User: My target is an anti-sigma factor antagonist from Bacteroidota: MLVIDKNNPGYVVASFPQDKQRLNVVVSDEFKKQLYKLIDDGASVVIVDFTHVDFIDSSGFGAIVATFNHARNHQVTFKLCCIASSVMNLIKITKLDQVLQIYPSLDEAIQSIS
My starting design is this nanobody: QVQLVESGGGLVQAGGSLRLSCAASGINDSIIVLGWYRQAPGKERELVAGIFVENDVTYYADSVKGRFTISRDNAKNTVYLQMNSLKPEDTAVYYCAAIDGGDEIYAYWGQGTQVTVSS

In silico complex, binder last:
């Protein structure tokens, strides 16, 4: 479900190829599996680009946080970018924005690495 | 209707432990996170820990990670915060919250329980 771009020294970008993508219970296990593999295989930095995602439910948020925890346990930096404003409301009320590294754009996420 | 009642706060010396409990009632299918937040005098309310009700995935503020543990009982009616290696900067009123992720996003709050950590 994710397109993985490994052609960058020092970071990997995962993105959603489908417009109006929903991150829900149907896809959350595959989302985790793909990102866990990147982490387990020794990525230093994983950036997930949410440009095409317009909806995330509790299963999707749980998968994002589980992946964050997994990355942290493996000393892998996990960054998110391009999260829609409609999705950001839940992130703010839960205070997940104090835990997750979230950037307005892919360029800003990349610039934050150093 | 969601109601949350915290207990277990008190006075403890630095390095000590406390366990907070949150008795929850009225939890419905639109509640997605149960969590602990805290507010020290003159400061904004801040995250301590959260747990996703669907899959029990947890998250923690950096300042408490490794020292505090959020959990739920088997009946899912009580949320706990085990606080170990307490520091004076952990002194605050601790609030339990239930986050509604339904059509309208909002939080239900308990009344709070005071935790005071003396040096």
């Amino acid at each position: 479900m994710l397109v993985i771009d490994k052609n960058n020294p020092g970071y990997v970008v995962a993105s959603f190829p489908q417009d109006k993508q929903r991150l829900n219970v149907v896809v959350s296990d595959e989302f985790k599996k793909q990102l866990y593999k990147l982490i387990d295989d020794g990525a230093s930095v994983v950036i997930v680009d949410f440009t095409h995602v317009d909806f995330i439910d509790s299963s999707g948020f749980g998968a994002i946080v589980a992946t964050f925890n997994h990355a942290r346990n493996h000393q892998v930096t996990f960054k998110l970018c391009c999260i829609a404003s409609s999705v950001m409301n839940l992130i703010k009320i839960t205070k997940l924005d104090q835990v997750l590294q979230i950037y307005p754009s892919l360029d800003e996420a990349i610039q934050s690495i150093s | 209707q969601v109601q949350l009642v915290e207990s277990g706060g008190g006075l403890v010396q630095a390095g000590g432990s406390l366990r907070l409990s949150c008795a929850a009632s009225g939890i419905n299918d639109s509640i997605i996170v149960l969590g602990w937040y805290r507010q020290a005098p003159g400061k904004e309310r801040e995250l301590v820990a959260g747990i996703f009700v669907e899959n029990d995935v947890t998250y923690y503020a950096d300042s408490v990670k490794g020292r505090f543990t959020i959990s739920r009982d088997n009946a899912k009616n009580t949320v706990y915060l085990q606080m170990n290696s307490l520091k004076p900067e952990d002194t605050a009123v601790y609030y339990c919250a239930a986050i509604d992720g339904g059509d309208e996003i909002y939080a239900y709050w308990g009344q709070g329980t005071q935790v005071t950590v003396s040096s």
How does it sit?

Advisor: It lies across a mostly helical face. Numbering each chain sequentially, the binder's CDR2 covers the target's Ser58 to Asn69, while CDR3 rests on target Leu90 and Ile93. CDR1 touches both regions, and the framework reaches target Thr94, Lys95 and Arg72. Every structure and outcome here is computed, not measured.

User: Binder Glu54 hydrogen-bonds to target Ser58 and Ser59. Binder Tyr59 packs against target Val65 and Leu96 and hydrogen-bonds to the Thr94 backbone. Does Glu54→Gly + Tyr59→His do anything to binding?

Advisor: Yes, it is predicted to weaken it greatly. His59 keeps the packing but misses target Thr94, and Gly54 makes only a backbone bond to target Ser58. The lost side-chain bonds may be responsible, though the edits can't be separated.

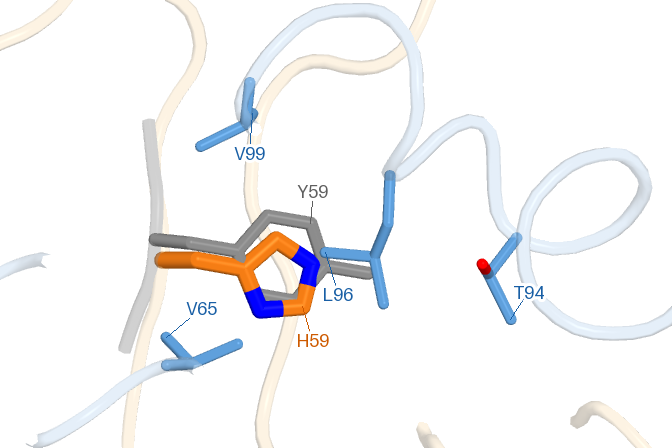
Tyr59→His near target Val65, Thr94 and Leu96, with the old side chain gray, the new one orange and target residues blue. Throughout, dashed lines are the polar contacts of just the one model drawn; the text follows the consensus of the predictions, so the two can differ.

User: Is Tyr59→Thr alone, replacing that same ring and hydroxyl, a stronger binder?

Advisor: No, it is predicted to be much weaker. Thr59 touches only target Val65. It has a hydroxyl, but is probably too short to reach Thr94 or Leu96.

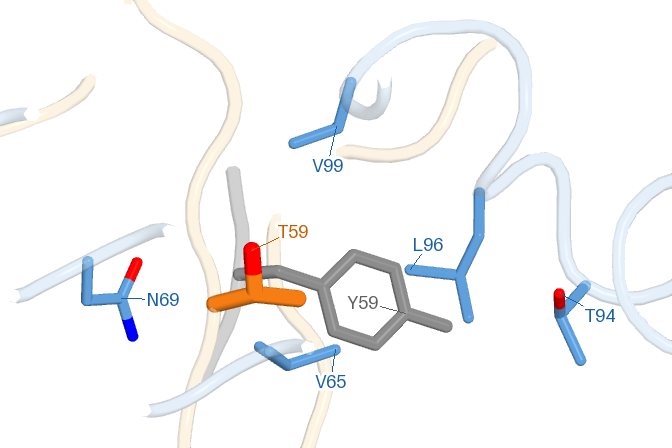
Tyr59→Thr near target Val65, Thr94 and Leu96.

User: Ile105 in CDR3 rests on target Leu90 and Ile93. Is Ile105→Trp worth synthesizing for tighter binding?

Advisor: No, it is expected to bind worse. Trp105 adds target Asn89, but binder Tyr59 loses its hydrogen bond and binder Ala107 leaves target Ile93. The bulky ring may shift the binder's seating.

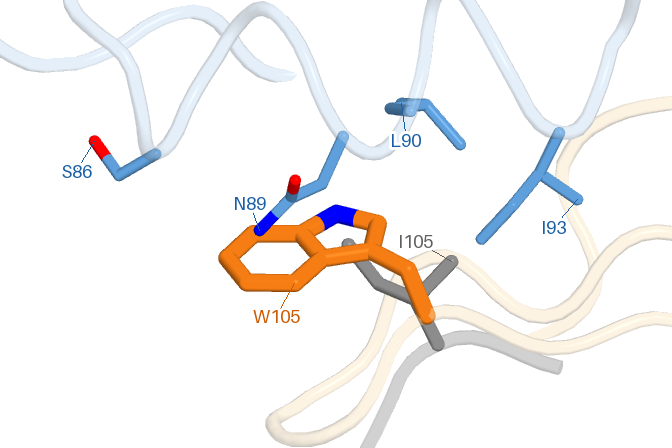
Ile105→Trp near target Asn89, Leu90 and Ile93.

User: Binder Val57 touches target Val65 and Ala66, and binder Ala107 touches target Ile93. Does Val57→Leu + Ala107→Ile weaken or strengthen the association?

Advisor: It weakens it sharply in the model. Leu57 adds target Gly62 and Ile107 stays on Ile93, but binder Tyr59 again loses its bond. Either larger side chain could be nudging it away.

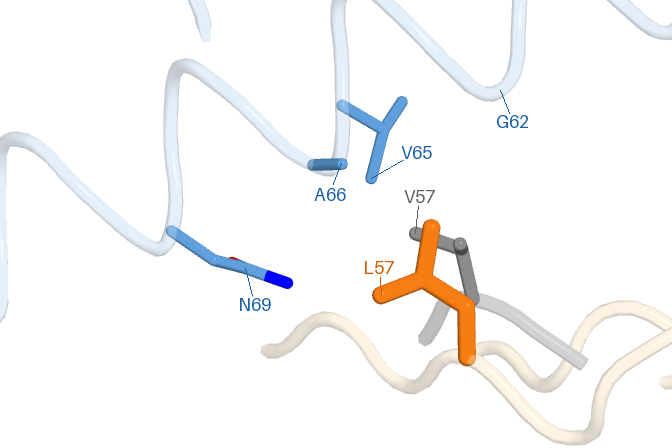
Val57→Leu near target Gly62, Val65 and Ala66.

User: Binder Tyr106 only grazes target Ile93. Does Tyr106→Val affect binding at all?

Advisor: Not really, it is predicted to be neutral. Val106 is just as peripheral, so the ring probably contributes little. The starting design remains the parent sequence.

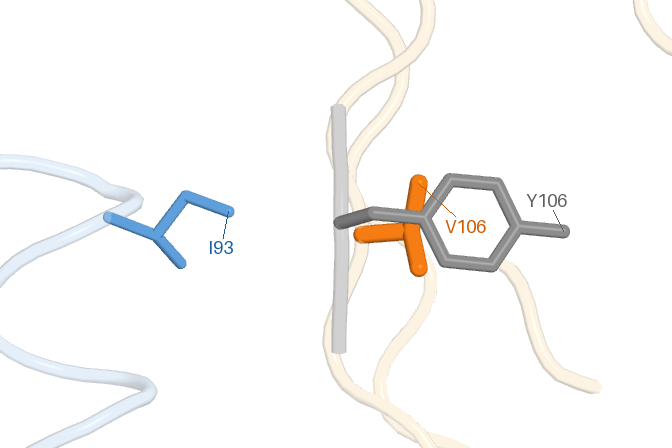
Tyr106→Val near target Ile93.

User: Back to binder Tyr59, on target Val65, Leu96 and the Thr94 backbone. Does Tyr59→Glu make a stronger binder?

Advisor: No, a far weaker one is predicted, and its placement is too uncertain to read contacts from. A carboxylate likely suits this nonpolar patch poorly, and it cannot donate tyrosine's hydrogen bond.

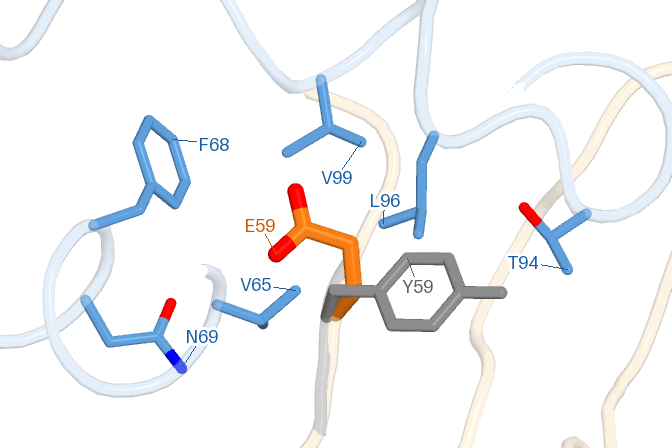
Tyr59→Glu laid onto the parent's pose, near target Val65, Thr94 and Leu96.

User: Phe52 in CDR2 lies against target Phe61, Gly62 and Val65. Is Phe52→Ile worth making?

Advisor: Yes, it is predicted to bind better and becomes the parent sequence. Ile52 gives up target Phe61 but keeps the other two. Binder Asn55 gains a hydrogen bond to the target's Gly62 backbone, and binder Glu54 packs against both target serines, though it loses its bond to Ser58. The smaller side chain may let the loop settle closer to the helix.

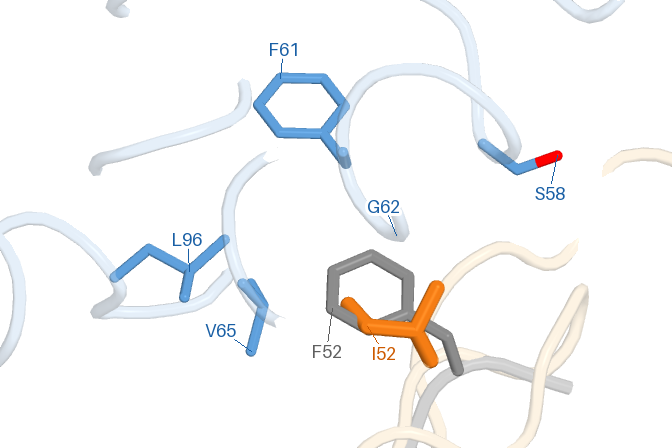
Phe52→Ile near target Phe61, Gly62 and Val65.

User: Binder Ile32 touches target Ser58 and Leu90, and binder Ile105 now touches target Asn89, Leu90 and Ile93. Which way does Ile32→Leu + Ile105→Gln move the association?

Advisor: The prediction is that it strengthens it, so both edits join the parent sequence. Leu32 also reaches target Phe61, while Gln105 leaves Ile93, stays on Leu90 and hydrogen-bonds to Asn89. Binder Glu54 regains its bond to target Ser58. Extra nonpolar packing and amide pairing could each help, but neither is isolated.

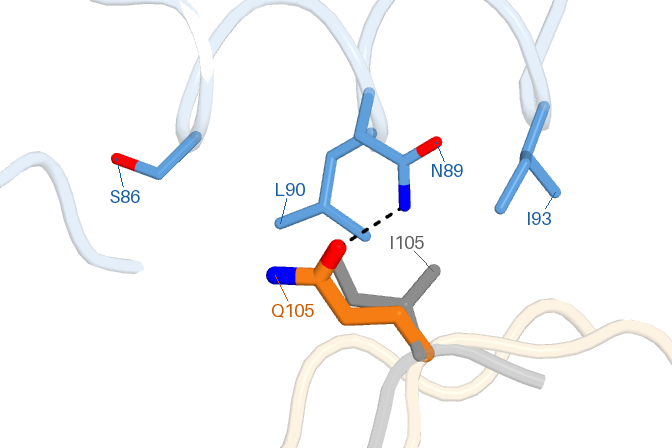
Ile105→Gln near target Asn89, Leu90 and Ile93.

User: Binder Ser30 has no consistent contact, while binder Glu54 packs and bonds with target Ser58 and Ser59. Does Ser30→Asp + Glu54→Arg change binding?

Advisor: Not really, computed binding is about the same, so neither is kept. Asp30 finds no steady partner, and Arg54 packs against target Ser58 and bonds to Ser59. Serine hydroxyls both donate and accept hydrogen bonds, which may explain why either charge fits.

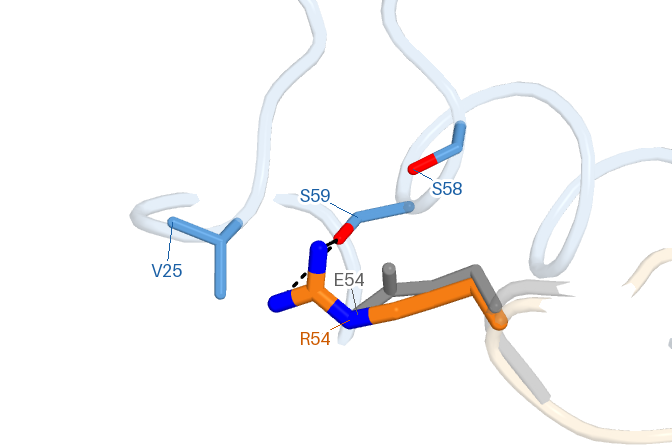
Glu54→Arg near target Val25, Ser58 and Ser59.

User: Binder Tyr59 now covers target Val99 as well as Val65 and Leu96, still bonding to Thr94. Is the Tyr59→Ser variant stronger?

Advisor: No, it is predicted to be far weaker, with no reliable pose. Serine presumably leaves the patch uncovered and the backbone out of reach.

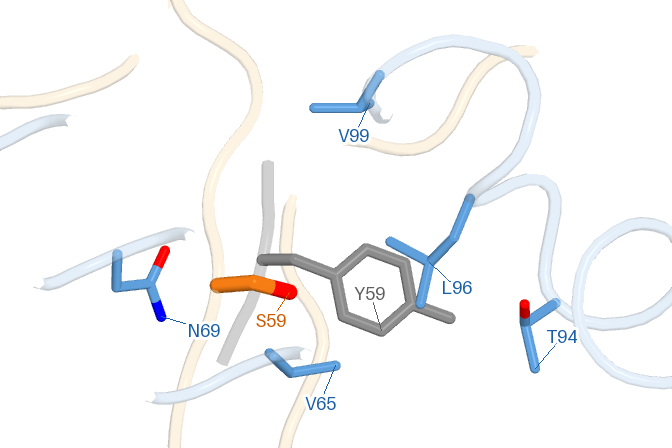
Tyr59→Ser near target Val65, Thr94, Leu96 and Val99.

User: Binder Asp100 brushes target Leu90, and binder Ala107 now only brushes target Ile93. Should I synthesize Asp100→Val + Ala107→Ile?

Advisor: No, it is expected to bind much worse. Ile107 packs against target Ile93 and Val100 makes no steady contact, while binder Val57 loses target Gly62 and binder Tyr59 loses target Val99. Changes in CDR3 may tilt CDR2, though the contacts hardly explain so large a drop.

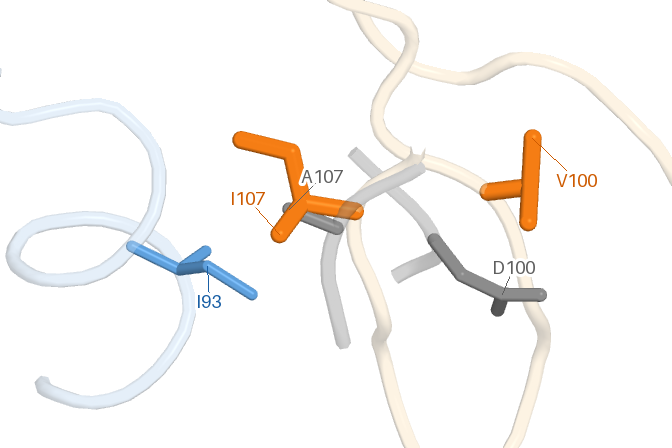
Asp100→Val + Ala107→Ile near target Ile93.

User: Does Tyr59→Asp, on that patch of target Val65, Leu96 and Val99, weaken or strengthen the association?

Advisor: It is predicted to weaken it severely, again without a trustworthy pose. Aspartate likely combines the drawbacks of short reach and charge against a nonpolar surface.

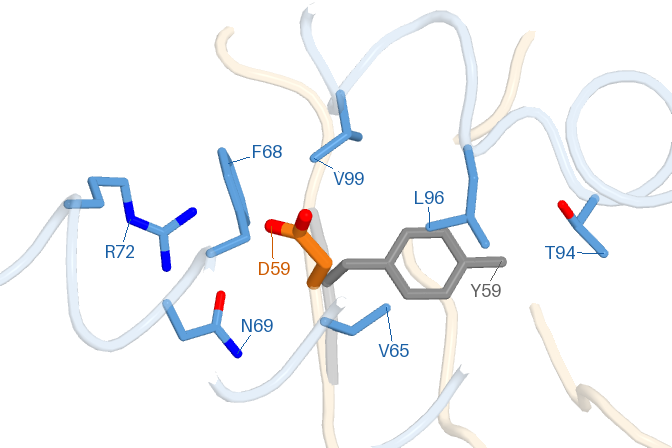
Tyr59→Asp laid onto the parent's pose, near target Val65, Leu96 and Val99.

User: Ile99 in CDR3 sits on target Ile93 and Thr94. Does Ile99→Pro do anything to binding?

Advisor: Yes, modelled binding weakens. Pro99 keeps both contacts, but CDR2 loses its bond to target Ser58 and some packing on target Gly62 and Val99. Proline's constrained backbone may alter how the binder sits.

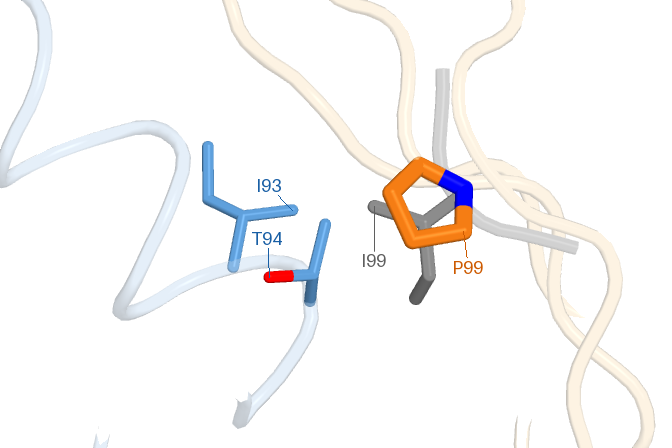
Ile99→Pro near target Ile93 and Thr94.

User: Starting from that same Ile99, and binder Asp100 at the edge of target Leu90, is Ile99→Asn + Asp100→Val a stronger binder?

Advisor: No, the prediction is much weaker. Asn99 keeps target Thr94 but loses Ile93, Val100 makes only glancing contact, and binder Asn55 loses its bond to target Gly62. A polar residue may suit Ile93 poorly, but Asp100→Val could share the blame.

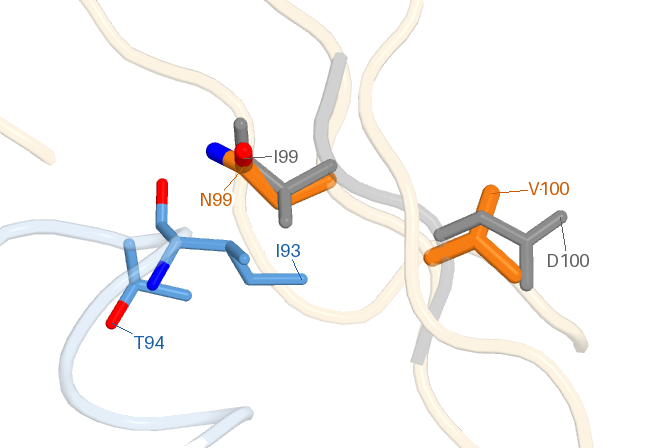
Ile99→Asn + Asp100→Val near target Ile93 and Thr94.

User: Binder Gly101 skims target Leu90, and binder Tyr59 still holds target Val65, Leu96, Val99 and Thr94. Is Tyr59→Trp + Gly101→Asp worth making?

Advisor: No, it is expected to bind worse. Asp101 packs against target Leu90. Trp59 keeps target Val65 and Leu96 but loses Val99 and the hydrogen bond, while binder Ile52 shifts from target Gly62 and Val65 to Phe61. A ring alone may not replace tyrosine, although the second edit clouds that reading.

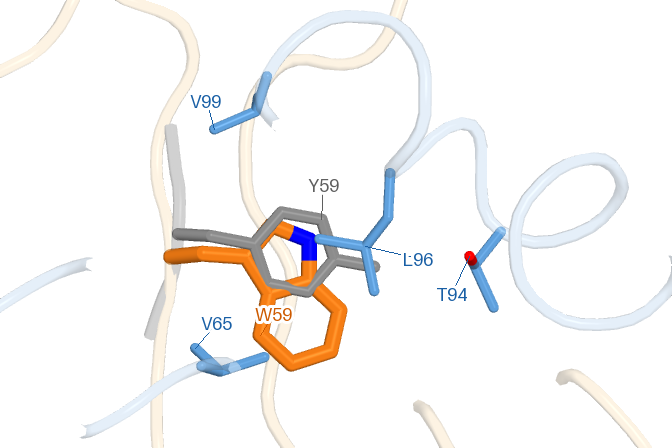
Tyr59→Trp near target Val65, Thr94, Leu96 and Val99.

User: Binder Leu32 touches target Ser58, Phe61 and Leu90, and binder Val57 touches target Gly62, Val65 and Ala66. Does Leu32→Ser + Val57→Phe weaken or strengthen the association?

Advisor: It weakens it greatly in the prediction. Ser32 merely grazes target Ser58, and Phe57 keeps only Ala66. Serine may be too small and phenylalanine too bulky, and their shares are unknown.

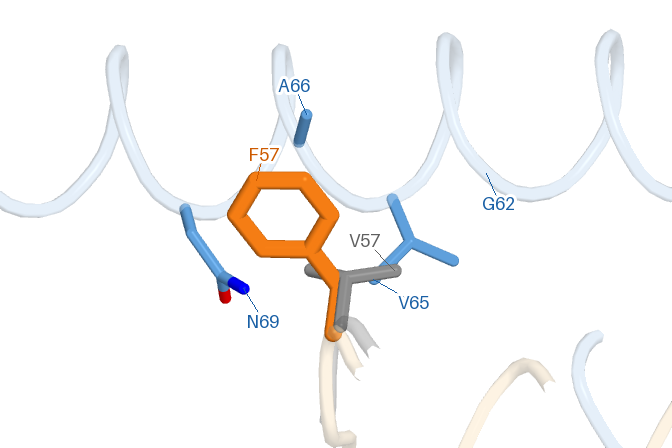
Val57→Phe near target Gly62, Val65 and Ala66.

User: Binder Ile52 lies on target Gly62 and Val65, and binder Ala107 is just within reach of target Ile93. Does Ile52→Phe + Ala107→Ser affect binding?

Advisor: Yes, a large loss is predicted. Phe52 trades target Gly62 for Phe61, which binder Leu32 then loses, and Ser107 stays marginal. The ring may crowd Leu32, consistent with the earlier preference for isoleucine, though Ser107 could contribute.

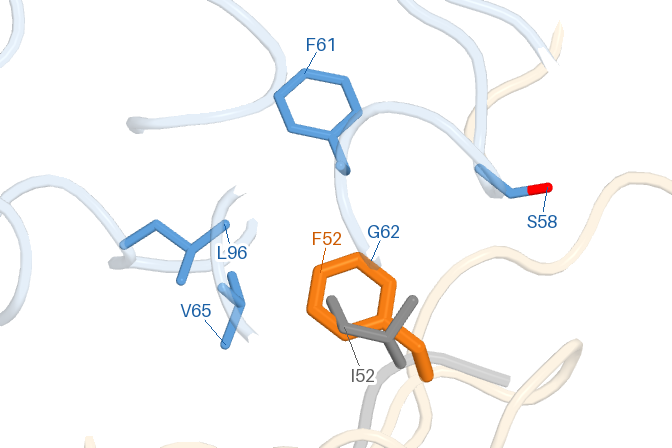
Ile52→Phe near target Phe61, Gly62 and Val65.

User: Binder Glu54 still packs and bonds with target Ser58 and Ser59, and binder Tyr106 has no steady contact. Is Glu54→Arg + Tyr106→Lys a stronger binder?

Advisor: Yes, it is predicted to be stronger and becomes the parent sequence. Arg54 packs against both target serines and bonds to Ser59, while Lys106 finds no steady partner. The contacts don't explain the gain, and Arg54 was neutral alongside Asp30, so neither edit can take the credit.

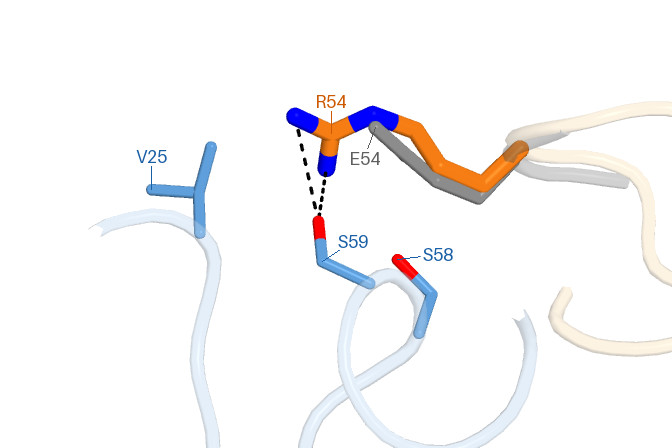
Glu54→Arg near target Val25, Ser58 and Ser59.

User: Binder Val57 now rests on target Val65 and Ala66, with binder Ala107 still grazing target Ile93. Is Val57→Met + Ala107→Ile worth synthesizing?

Advisor: No, it is expected to bind worse. Both new residues keep the old contacts, while binder Tyr37 loses its packing on target Thr94. The added bulk seems to buy nothing. Every variant with Ile107 fares worse, but that edit never appears alone.

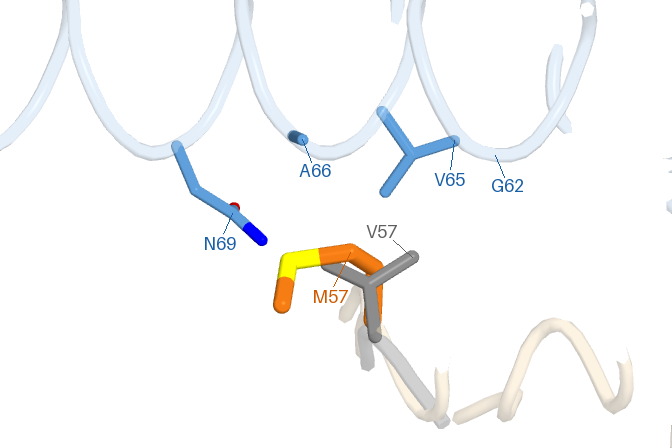
Val57→Met near target Gly62, Val65 and Ala66.

User: Which design comes out best?

Advisor: The one carrying Ile32→Leu + Phe52→Ile + Glu54→Arg + Ile105→Gln + Tyr106→Lys, predicted to bind far better than the start, with a confidently modelled interface: QVQLVESGGGLVQAGGSLRLSCAASGINDSILVLGWYRQAPGKERELVAGIIVRNDVTYYADSVKGRFTISRDNAKNTVYLQMNSLKPEDTAVYYCAAIDGGDEQKAYWGQGTQVTVSS

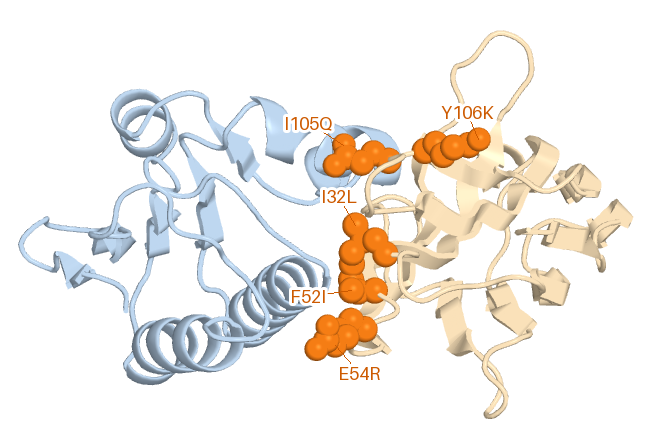
The whole final complex, with the target pale blue, the binder pale orange and the changed side chains as orange spheres.

User: So what does this target want from a binder?

Advisor: Above all, the predictions favor tyrosine at binder position 59, its ring covering target Val65, Leu96 and Val99 and its hydroxyl bonding to the Thr94 backbone. Every variant replacing it fares worse.

Around it they favor moderate aliphatic side chains on the binder: Ile52 and Val57 against the helix bearing target Gly62 and Val65, Leu32 against target Phe61 and Leu90, and Ile99 against target Ile93 and Thr94. Polar residues suit the edges, with binder Gln105 at target Asn89 and Arg54 or Glu54 at the target serines. The support for positions 32, 54, 57 and 105 comes mostly from paired edits. Binder Tyr37's bond to target Thr94 and binder Asp62's salt bridge with target Arg72 persist, but go untested.

The predictions argue against small or acidic residues at binder position 59, phenylalanine at 52, proline at 99, tryptophan at 105 and, less certainly, extra bulk at 57 and 107 or valine at 100. They favor a close fit that preserves the neighbors' hydrogen bonds over a larger side chain that simply touches more.